The target is a DUF2442 domain-containing protein from Acidimicrobiia.

Target sequence: MIRPVEVQARQPYRIWLRFDDGIEGEIDLTHLAGKGVFKAWSDPSFFADVSISDGDAVCWGDSIDICPDALYMRLTGLSLEEYMPRLSRTLTDA

Starting antibody Fv, numbered sequentially along each chain: VH: QVQLVQSGAEVKKPGASVKVSCKASGYNISNIPHSWVRQAPGQGLEWMGVIRPGGKTKYAQKLQGRVTMTTDTSTSTAYMELRSLRSDDTAVYYCAREILYSMNVWGQGTTVTVSS VL: DIQMTQSPSSLSASVGDRVTITCRASEDVDDRLSWYQQKPGKAPKLLIYAADYLYTGVPSRFSGSGSGTDFTLTISSLQPEDFATYYCQQNYRGVTFGQGTKLEIK

Here is the predicted structure of the unmutated complex.
């Protein structure tokens, strides 16, 4: 549904991200730095090479993908319920 | 709690200007586009324009040259100024935030009356 | 500009009725269509976004359908609080509202 359209790395461990509905802003990812696969971010050149994959994921190389839904909710302040409306729409809609 | 609170009603003479404020709370105004929509008495909704992150604006064609939209992030407030007022600018003016391709939170509206 | 045409302009219905309101776009707007409810003296409220997604807190008797140019809002069993004016809105290219549909109690 929502789709990221542009991403840029920012110092340190932050990204700027824009979605196709005009939502945009900086997101601080410091809480992930140094953990698991995110240890690779210690190389500033690797962190700087952030991109949007063909599947609309925010990614670094082949090893790190971040779901754009979580980033959108962080930028907008939406709760999961507000972002992902109830599945109780009528069952006759196909 | 997310809400938009607008400034109070205005009475203006033709040729004057009006500036309506829209104070946001409960979210970061700088990341989210905000539209302005007006409604003349007994009429439908008319989109006036949008201000996007970075201060980028797009205005309805009929209002080009007469409208300016700005934000002040230090006060979490959006503004809409309409210049060279005419009697057919009499309306309720709404601000709304745009999320998920929709206007999901609206201000309470500001009545602007233009009369000679 | 993309023109949005609603039908009907007004409608009388009884509590319990199934009500259908249509919206036609002058060009393809994909699924970038939302529906709003407005009561006299109040700001509009979002009901449906992206053609068929029910906004949080909106009763499940409301539903949306369509894509491209033809869209429908349905109220499956009309309640007393549903008497209002309804607007469609495209956000595909610029923003345009339909002219509104006034739903009155019969």
């Amino acid at each position: 549904m929502i789709r990221p359209v542009e991403v840029q790395a920012r110092q340190p461990y932050r990204i700027w991200l824009r979605f196709d509905d005009g939502i945009e802003g900086e997101i601080d990812l410091t809480h992930l730095a140094g953990k698991g696969v995110f240890k690779a971010w210690s190389d500033p050149s690797f962190f700087a090479d952030v991109s949007i994959s063909d599947g609309d994921a925010v990614c670094w190389g082949d090893s790190i993908d971040i779901c754009p839904d979580a980033l959108y909710m962080r930028l907008t302040g939406l709760s999961l319920e507000e972002y992902m409306p109830r599945l109780s729409r009528t069952l006759t809609d196909a | 709690q997310v809400q938009l609170v607008q400034s109070g009603a205005e009475v203006k003479k033709p040729g004057a200007s009006v500036k309506v404020s829209c104070k946001a709370s409960g979210y970061n105004i700088s990341n989210i586009p905000h539209s302005w929509v007006r409604q003349a008495p007994g009429q439908g909704l008319e989109w006036m324009g949008v201000i996007r992150p970075g201060g980028k604006t797009k205005y309805a064609q009929k209002l080009q040259g007469r409208v300016t939209m700005t934000t002040d992030t230090s006060t979490s407030t959006a503004y809409m100024e309409l210049r060279s007022l005419r009697s057919d600018d009499t309306a309720v003016y709404y601000c709304a935030r745009e999320i998920l391709y929709s206007m999901n939170v609206w201000g309470q509206g500001t009545t602007v009356t233009v009369s000679s | 500009d993309i023109q949005m045409t609603q039908s009907p302009s007004s409608l009388s219905a009884s509590v319990g009725d199934r009500v259908t309101i249509t919206c036609r776009a002058s060009e393809d707007v994909d699924d970038r269509l939302s529906w709003y409810q407005q009561k006299p003296g109040k700001a509009p409220k979002l009901l449906i976004y992206a053609a068929d997604y029910l906004y949080t807190g909106v009763p499940s008797r409301f539903s949306g359908s369509g894509s491209g140019t033809d869209f429908t809002l349905t109220i499956s069993s009309l309640q007393p609080e549903d008497f209002a004016t309804y607007y469609c809105q495209q956000n595909y290219r610029g923003v345009t509202f339909g002219q509104g549909t006034k739903l009155e109690i019969k």

All structures here are predicted, and every binding outcome is computed from them rather than measured.

The first mutant is VH Y101M. In the starting design, which serves as the parent, this CDR-H3 tyrosine lies against target I2, D20 and D21 and hydrogen-bonds to D20. The predicted binding outcome, relative to the parent, is a large loss. The mutant cannot be placed reliably on the target. Methionine has neither the ring nor the hydroxyl, so the loss of a broad packing surface, a hydrogen bond or both may be responsible.

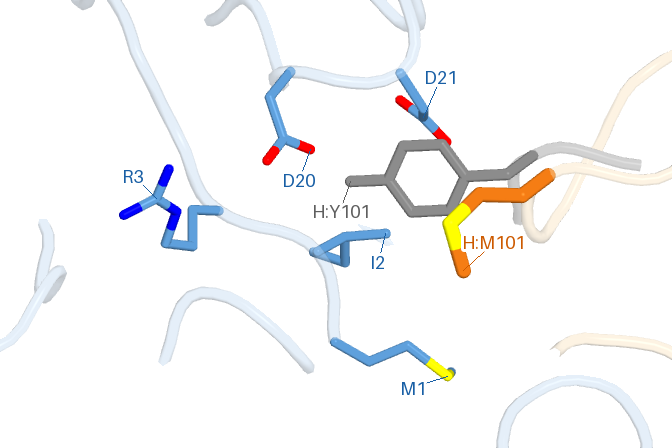
VH Y101M near target M1, I2, D20 and D21, with the old side chain gray, the new one orange and target residues blue. In every panel, a dashed line is a polar contact in that particular model; some don't hold up in repeat predictions, and the text doesn't count them.

VL Y53M replaces a CDR-L2 tyrosine that rests on target M1 and P85. In the prediction, it neither helps nor hurts binding appreciably. The methionine meets target R86 instead, which suggests that one packing contact can stand in for another here. The parent is retained.

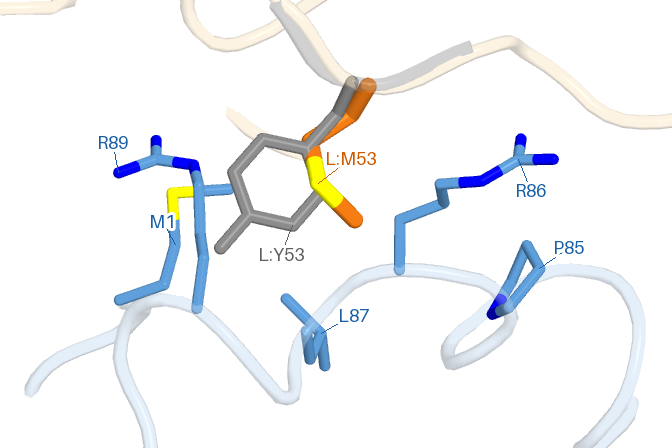
VL Y53M with target M1, P85 and R86.

VH R52F changes a CDR-H2 arginine that has no consistent contact with the target. This mutant is predicted to be a stronger binder than the parent. The phenylalanine lies against target G22, and VL L54 picks up target R89. Glycine leaves its backbone accessible, and a flat ring probably covers that surface better than a flexible, charged side chain does. The mutant becomes the parent.

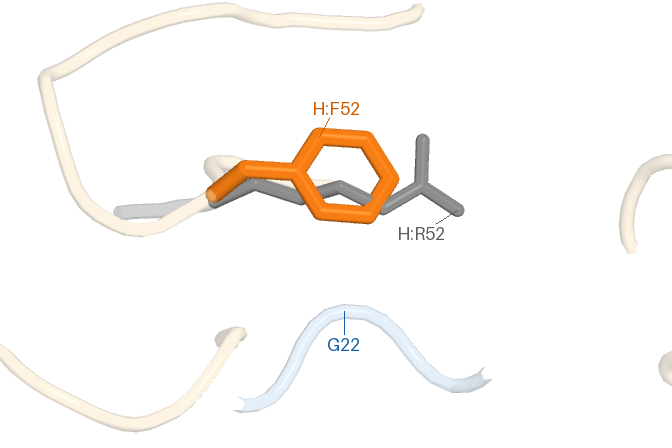
VH R52F with target G22.

VH S30T/P33I is combined with VL L54F. In the parent, VH S30 grazes target E24, VH P33 sits on target G22 and I23, and VL L54 contacts target R89. Benchmarked against the parent, the mutant ranks far lower for predicted binding. The pose shifts, placing VH I33 on target D21 and I23, while VH T30 and VL F54 make little contact. VH N31 loses its main-chain hydrogen bond with target E24. Replacing the rigid proline may push CDR-H1 out of register, although its effect is not isolated.

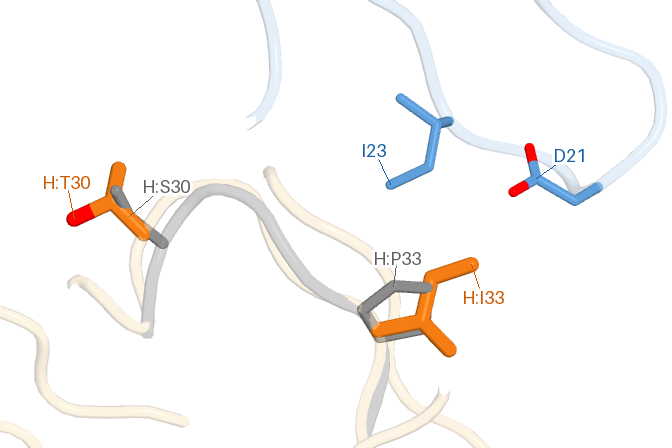
VH S30T/P33I with target D21 and I23, the parent superposed on the mutant's pose.

VH P53G removes a CDR-H2 proline that leans on target E24. Compared with the parent, its modelled binding is judged worse. The glycine only brushes E24, and although VH G54 gains a backbone hydrogen bond to that residue, VL T56 loses target E82. Lost packing and a more flexible loop plausibly outweigh the new bond in this background.

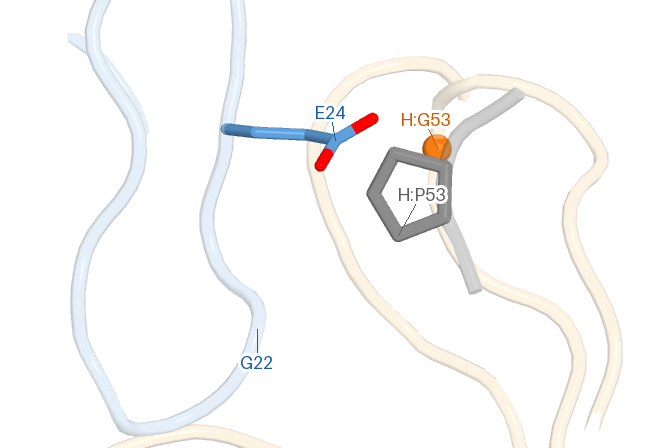
VH P53G with target G22 and E24.

VH I99R alters a CDR-H3 isoleucine nestled among target Y72, T76 and L78. With the parent as reference, the computed outcome is a large loss of binding. No dependable binding mode emerges. The likely reason is that this largely nonpolar patch cannot compensate for burying a long, charged side chain.

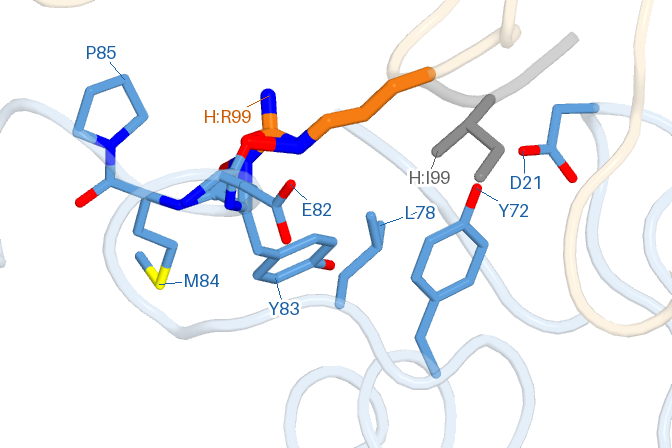
VH I99R with target D21, Y72, L78 and Y83.

The next mutant carries VH S30K/F52T/Y101L and VL R32K. VH S30 skims target E24, VH F52 covers target G22, and VL R32 forms a salt bridge with target D20. VH Y101 contacts target M1, I2, D20 and D21, hydrogen-bonding to D20 and the M1 backbone. Evaluated together, the mutations hurt predicted binding. VH K30 remains marginal, VH T52 leaves G22, VH L101 keeps only D21, and VL K32 makes no salt bridge. The weakened hold around target D20 and G22 probably matters, but the cost cannot be assigned to one mutation.

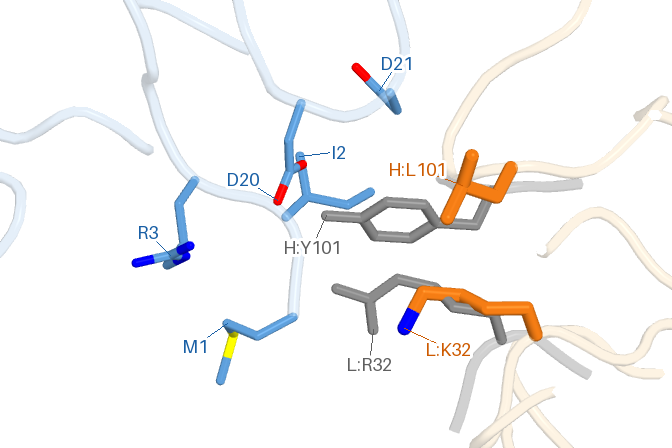
VH Y101L and VL R32K with target M1, I2, D20 and D21.

VH P33N/I99V/Y101P is paired with VL Y53D. The three VH positions ordinarily cover target G22 and I23, the Y72 patch, and the N terminus with D20 and D21, respectively; VL Y53 only grazes target M1 and R86 in this parent. The mutant is expected to be a much weaker binder than the parent. Its placement is too uncertain for contacts to be read. Proline at VH 101 removes the aromatic ring and constrains CDR-H3, making it one plausible cause among several.

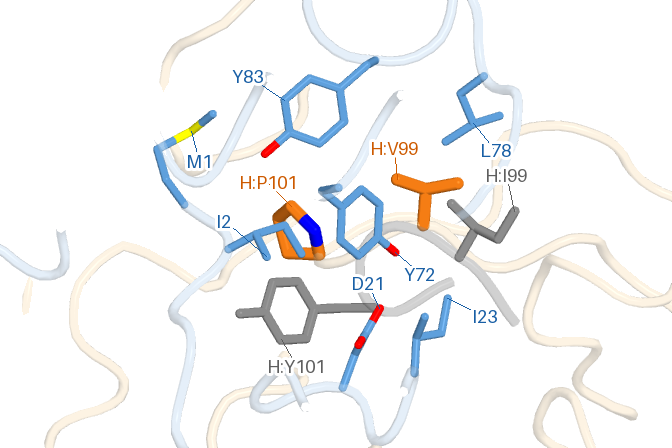
VH I99V/Y101P with target I2, D21, I23, Y72 and L78.

VH F52Y/Y101W/N104D changes the ring on target G22, the tyrosine beside target D20, and a CDR-H3 asparagine that just reaches target L78. Set against the parent, it ranks lower for computed binding. The Fv adopts a different pose, with VH Y52 on target G55, VH W101 on target A57 and D65 through P68, and VH D104 brushing target M84. Because these contacts belong to another surface, they say little about how each side chain would suit the original site.

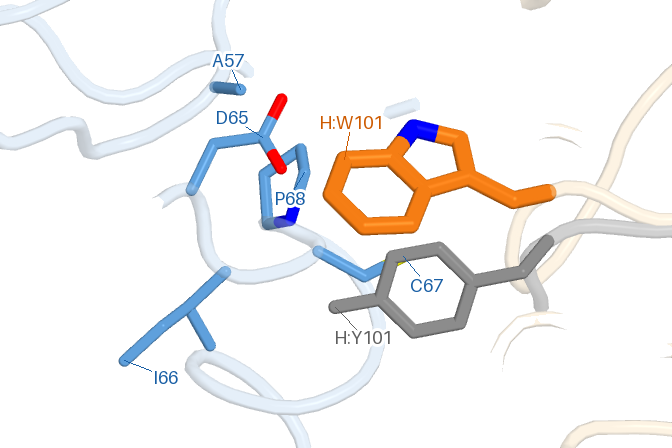
VH Y101W with target A57, D65, I66, C67 and P68, the parent superposed on the mutant's pose.

VH I32L/P53T is tested with VL Y49H/D52E. VH I32 and P53 contact target I23 and E24, respectively. The framework residue VL Y49 rests on target P85 and hydrogen-bonds to the target Y83 backbone, while VL D52 lightly touches target R86. Predicted binding is judged far worse than the parent's. The complex has no well-defined arrangement, so contacts cannot explain the result, though disturbing both chains at once may contribute.

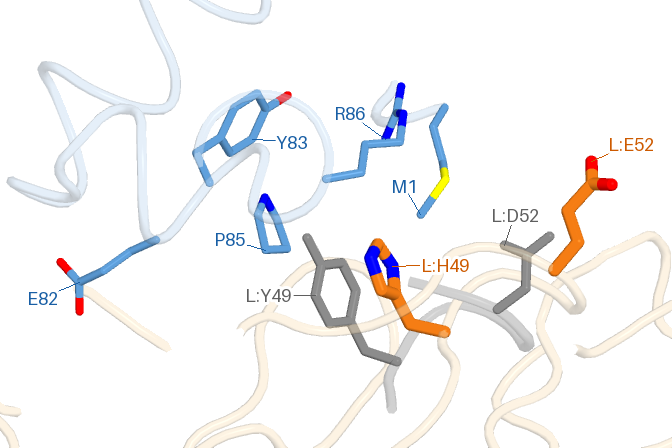
VL Y49H/D52E with target M1, Y83, P85 and R86.

VH L100S shortens a CDR-H3 leucine whose side chain fits against target Y72, L78 and Y83 and whose backbone hydrogen-bonds to target D21 and Y72. The predicted outcome against the parent is a loss. Serine preserves both backbone bonds and touches target I2, but gives up the leucine's packing; VL Y49 also loses its bond to target Y83. This suggests that the nonpolar side chain contributes something the main-chain bonds cannot supply alone.

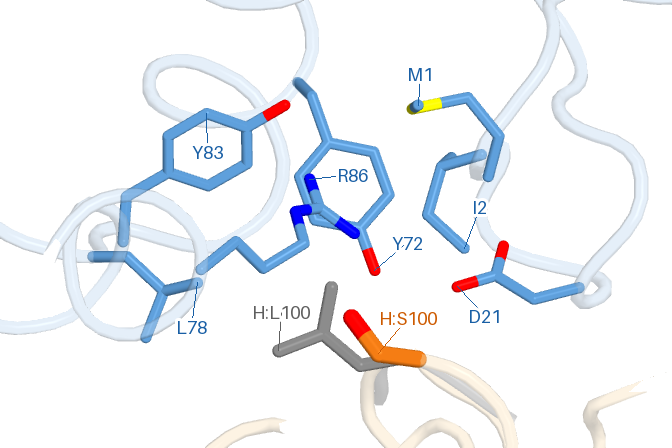
VH L100S with target I2, D21, Y72, L78 and Y83.

VH I99S/Y101F comes with VL R32S/Y55H. In the parent, VH I99 occupies the target Y72 patch, VH Y101 and VL R32 both engage target D20, and VL Y55 has no persistent contact. On evaluation, the set severely hurts modelled binding. No reliable pose is found. The mutations remove both side-chain groups that bond to D20 as well as hydrophobic bulk at VH 99, and either loss could be important.

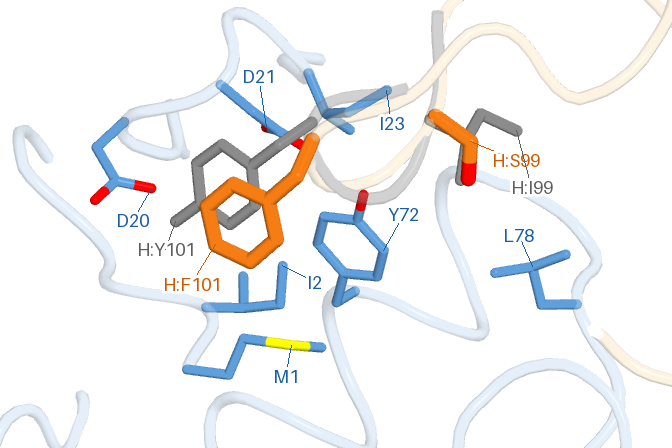
VH I99S/Y101F with target D20, D21, Y72 and L78, the mutant superposed on the parent's pose.

VH I32F/P53G/Y101W changes one residue in each heavy-chain CDR. The old side chains contact target I23, target E24, and target M1, I2, D20 and D21, respectively. This mutant is predicted to bind more strongly than the parent. VH F32 spans target I23 and T76, while VH W101 keeps the tyrosine's packing partners and hydrogen-bonds to the target D20 backbone. VH G53 hardly contacts E24, but VH N31 gains a further bond to that residue's backbone. The larger rings may fill the interface better. Since VH P53G is unfavorable alone and VH Y101W also occurs in a weaker mutant, the benefit may depend on the combination. All three mutations pass into the new parent.

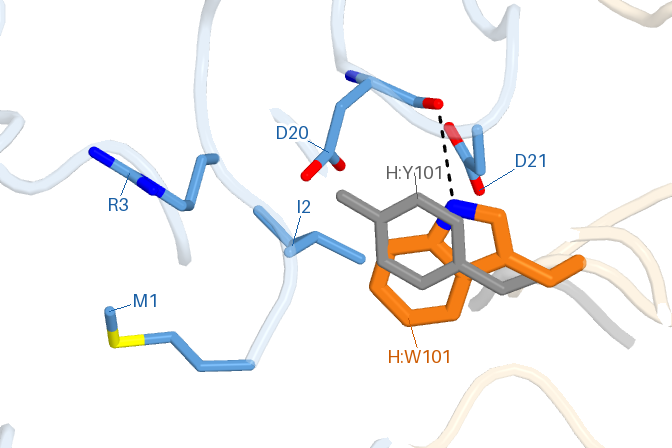
VH Y101W with target M1, I2, D20 and D21.

VH N31T/P33I/E98D/I99P alters CDR-H1 and CDR-H3 together. VH N31 bonds to the target E24 backbone, VH P33 covers target G22 and I23, VH E98 grazes I23, and VH I99 contacts target Y72, T76 and L78. Benchmarked against the parent, the mutant ranks much lower for predicted binding. It cannot be positioned with confidence. Removing one proline and introducing another could reshape both loops.

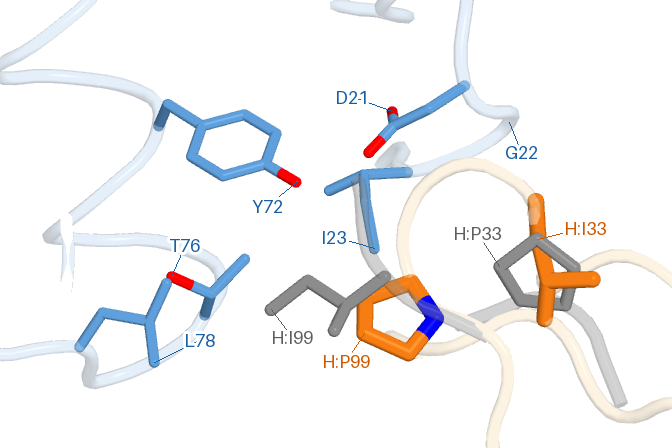
VH P33I/I99P with target G22, I23, Y72, T76 and L78, the mutant superposed on the parent's pose.

VH G54S/I99V is combined with VL Y53I. VH G54 lies at the edge of target E24, VH I99 sits on target Y72, T76 and L78, and VL Y53 now rests on target P85 and R86. Computed binding is judged roughly equivalent to the parent's. VH S54 makes a backbone hydrogen bond to E24, VH V99 trades target L78 for I23, and VL I53 keeps P85. VH L100 gains target I2 and L78, while VH W101 loses its bond to target D20. These small changes appear to cancel, and the parent stays.

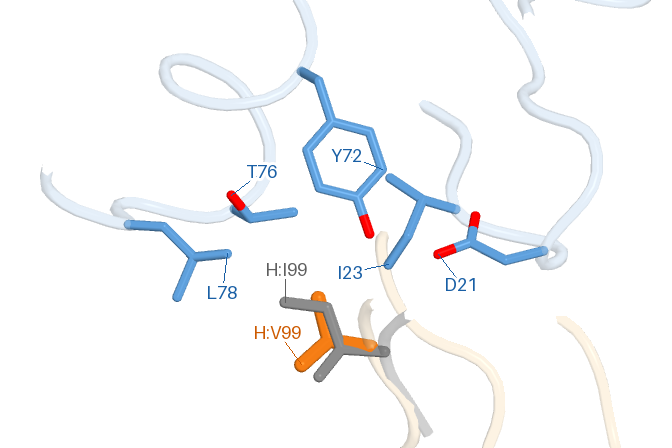
VH I99V with target I23, Y72, T76 and L78.

VH K58E/I99V with VL Y53I/Y55R repeats the mutations at the target Y72 patch and beside target P85 and R86. It adds changes at VH K58 and VL Y55, neither of which steadily contacts the target. Relative to the parent, the predicted outcome is a gain. VH V99 again meets target I23, Y72 and T76, VH L100 regains target L78, and VL I53 holds both P85 and R86. VH W101 loses target M1 and its bond to target D20. VH E58 and VL R55 form no lasting contacts, so the interface does not clearly explain why this mutant outperforms the previous one; an electrostatic or loop-positioning effect is possible. All four mutations are carried forward.

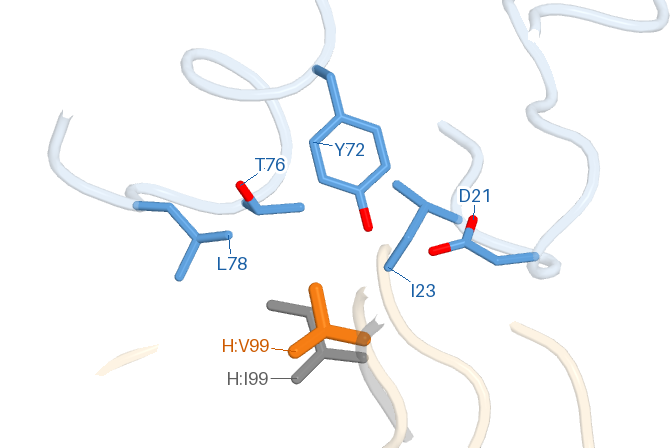
VH I99V with target D21, I23, Y72, T76 and L78.

VH F32L is joined by VL I53Q/R55M. VH F32 bridges target I23 and T76, VL I53 contacts target P85 and R86, and VL R55 has no regular target partner. In the prediction, these mutations greatly hurt binding. No trustworthy pose results. Loss of the ring at VH 32 is a reasonable suspect, but the VL mutations may share the cost.

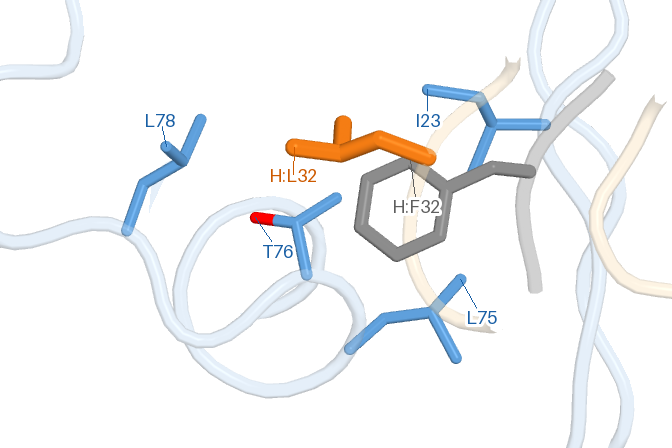
VH F32L with target I23, L75, T76 and L78.

VH F32R/F52R/V99I/L100F replaces the rings on target I23 and T76 and on target G22, along with the CDR-H3 pair covering target I23, Y72, T76, L78 and Y83. The mutant is predicted to be a far weaker binder than the parent. VH R32 keeps its packing and bonds to the target T76 backbone, and VH I99 adds target L78. However, VH R52 leaves G22, VH F100 loses the backbone bond to target Y72, and VH N31 loses a bond to target E24. Charge beside a nonpolar patch and crowding in CDR-H3 may compound the reversal of the favorable VH R52F mutation.

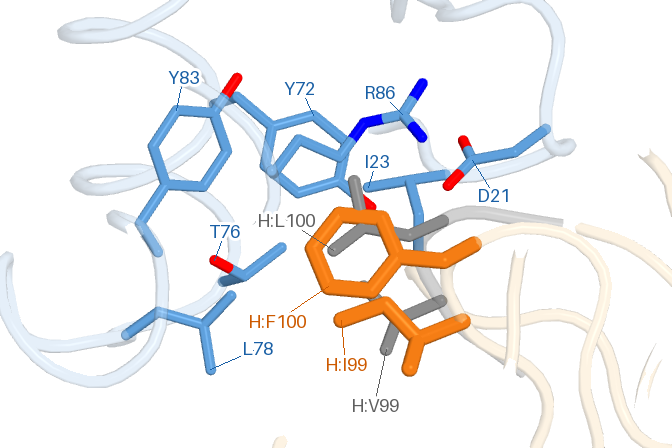
VH V99I/L100F with target D21, I23, Y72, L78 and Y83.

The best design overall carries VH I32F/R52F/P53G/K58E/I99V/Y101W and VL Y53I/Y55R. Its predicted binding is far better than that of the starting Fv, and its interface is modelled with confidence.

Final sequence: VH: QVQLVQSGAEVKKPGASVKVSCKASGYNISNFPHSWVRQAPGQGLEWMGVIFGGGKTEYAQKLQGRVTMTTDTSTSTAYMELRSLRSDDTAVYYCAREVLWSMNVWGQGTTVTVSS VL: DIQMTQSPSSLSASVGDRVTITCRASEDVDDRLSWYQQKPGKAPKLLIYAADILRTGVPSRFSGSGSGTDFTLTISSLQPEDFATYYCQQNYRGVTFGQGTKLEIK

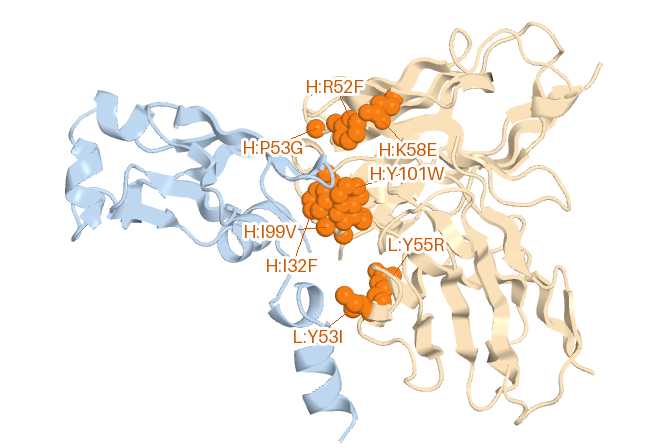
The final complex, with the target pale blue, the binder pale orange and side chains that differ from the start as orange spheres.

The predictions favor a binder that covers target I23, Y72, T76, L78 and Y83 with nonpolar side chains. CDR-H3 carries much of this interface, with a compact branched residue, valine or isoleucine, at VH 99 and leucine at VH 100, whose backbone also bonds to target D21 and Y72. Aromatic rings are favored around this core: phenylalanine at VH 32 across target I23 and T76, phenylalanine at VH 52 on target G22, and tyrosine or, in a suitable background, tryptophan at VH 101 beside target D20 and D21. Of the retained mutations, only VH R52F is shown to improve predicted binding on its own.

The better-ranked designs also preserve the main-chain pairing of VH N31 with target E24, the proline at VH 33, and the salt bridge from VL R32 to target D20, although these positions are changed only in combinations. At the light-chain edge, VL Y49 contacts target M1, VL D52 pairs with target R86, and VL 53 appears to accept several hydrophobic side chains near target P85 and R86. The predictions argue most directly against arginine at VH 99, serine at VH 100 and methionine at VH 101. More tentatively, they disfavor new prolines in CDR-H3 and leucine or arginine at VH 32, and they support glycine at VH 53 only alongside the larger rings at VH 32 and 101.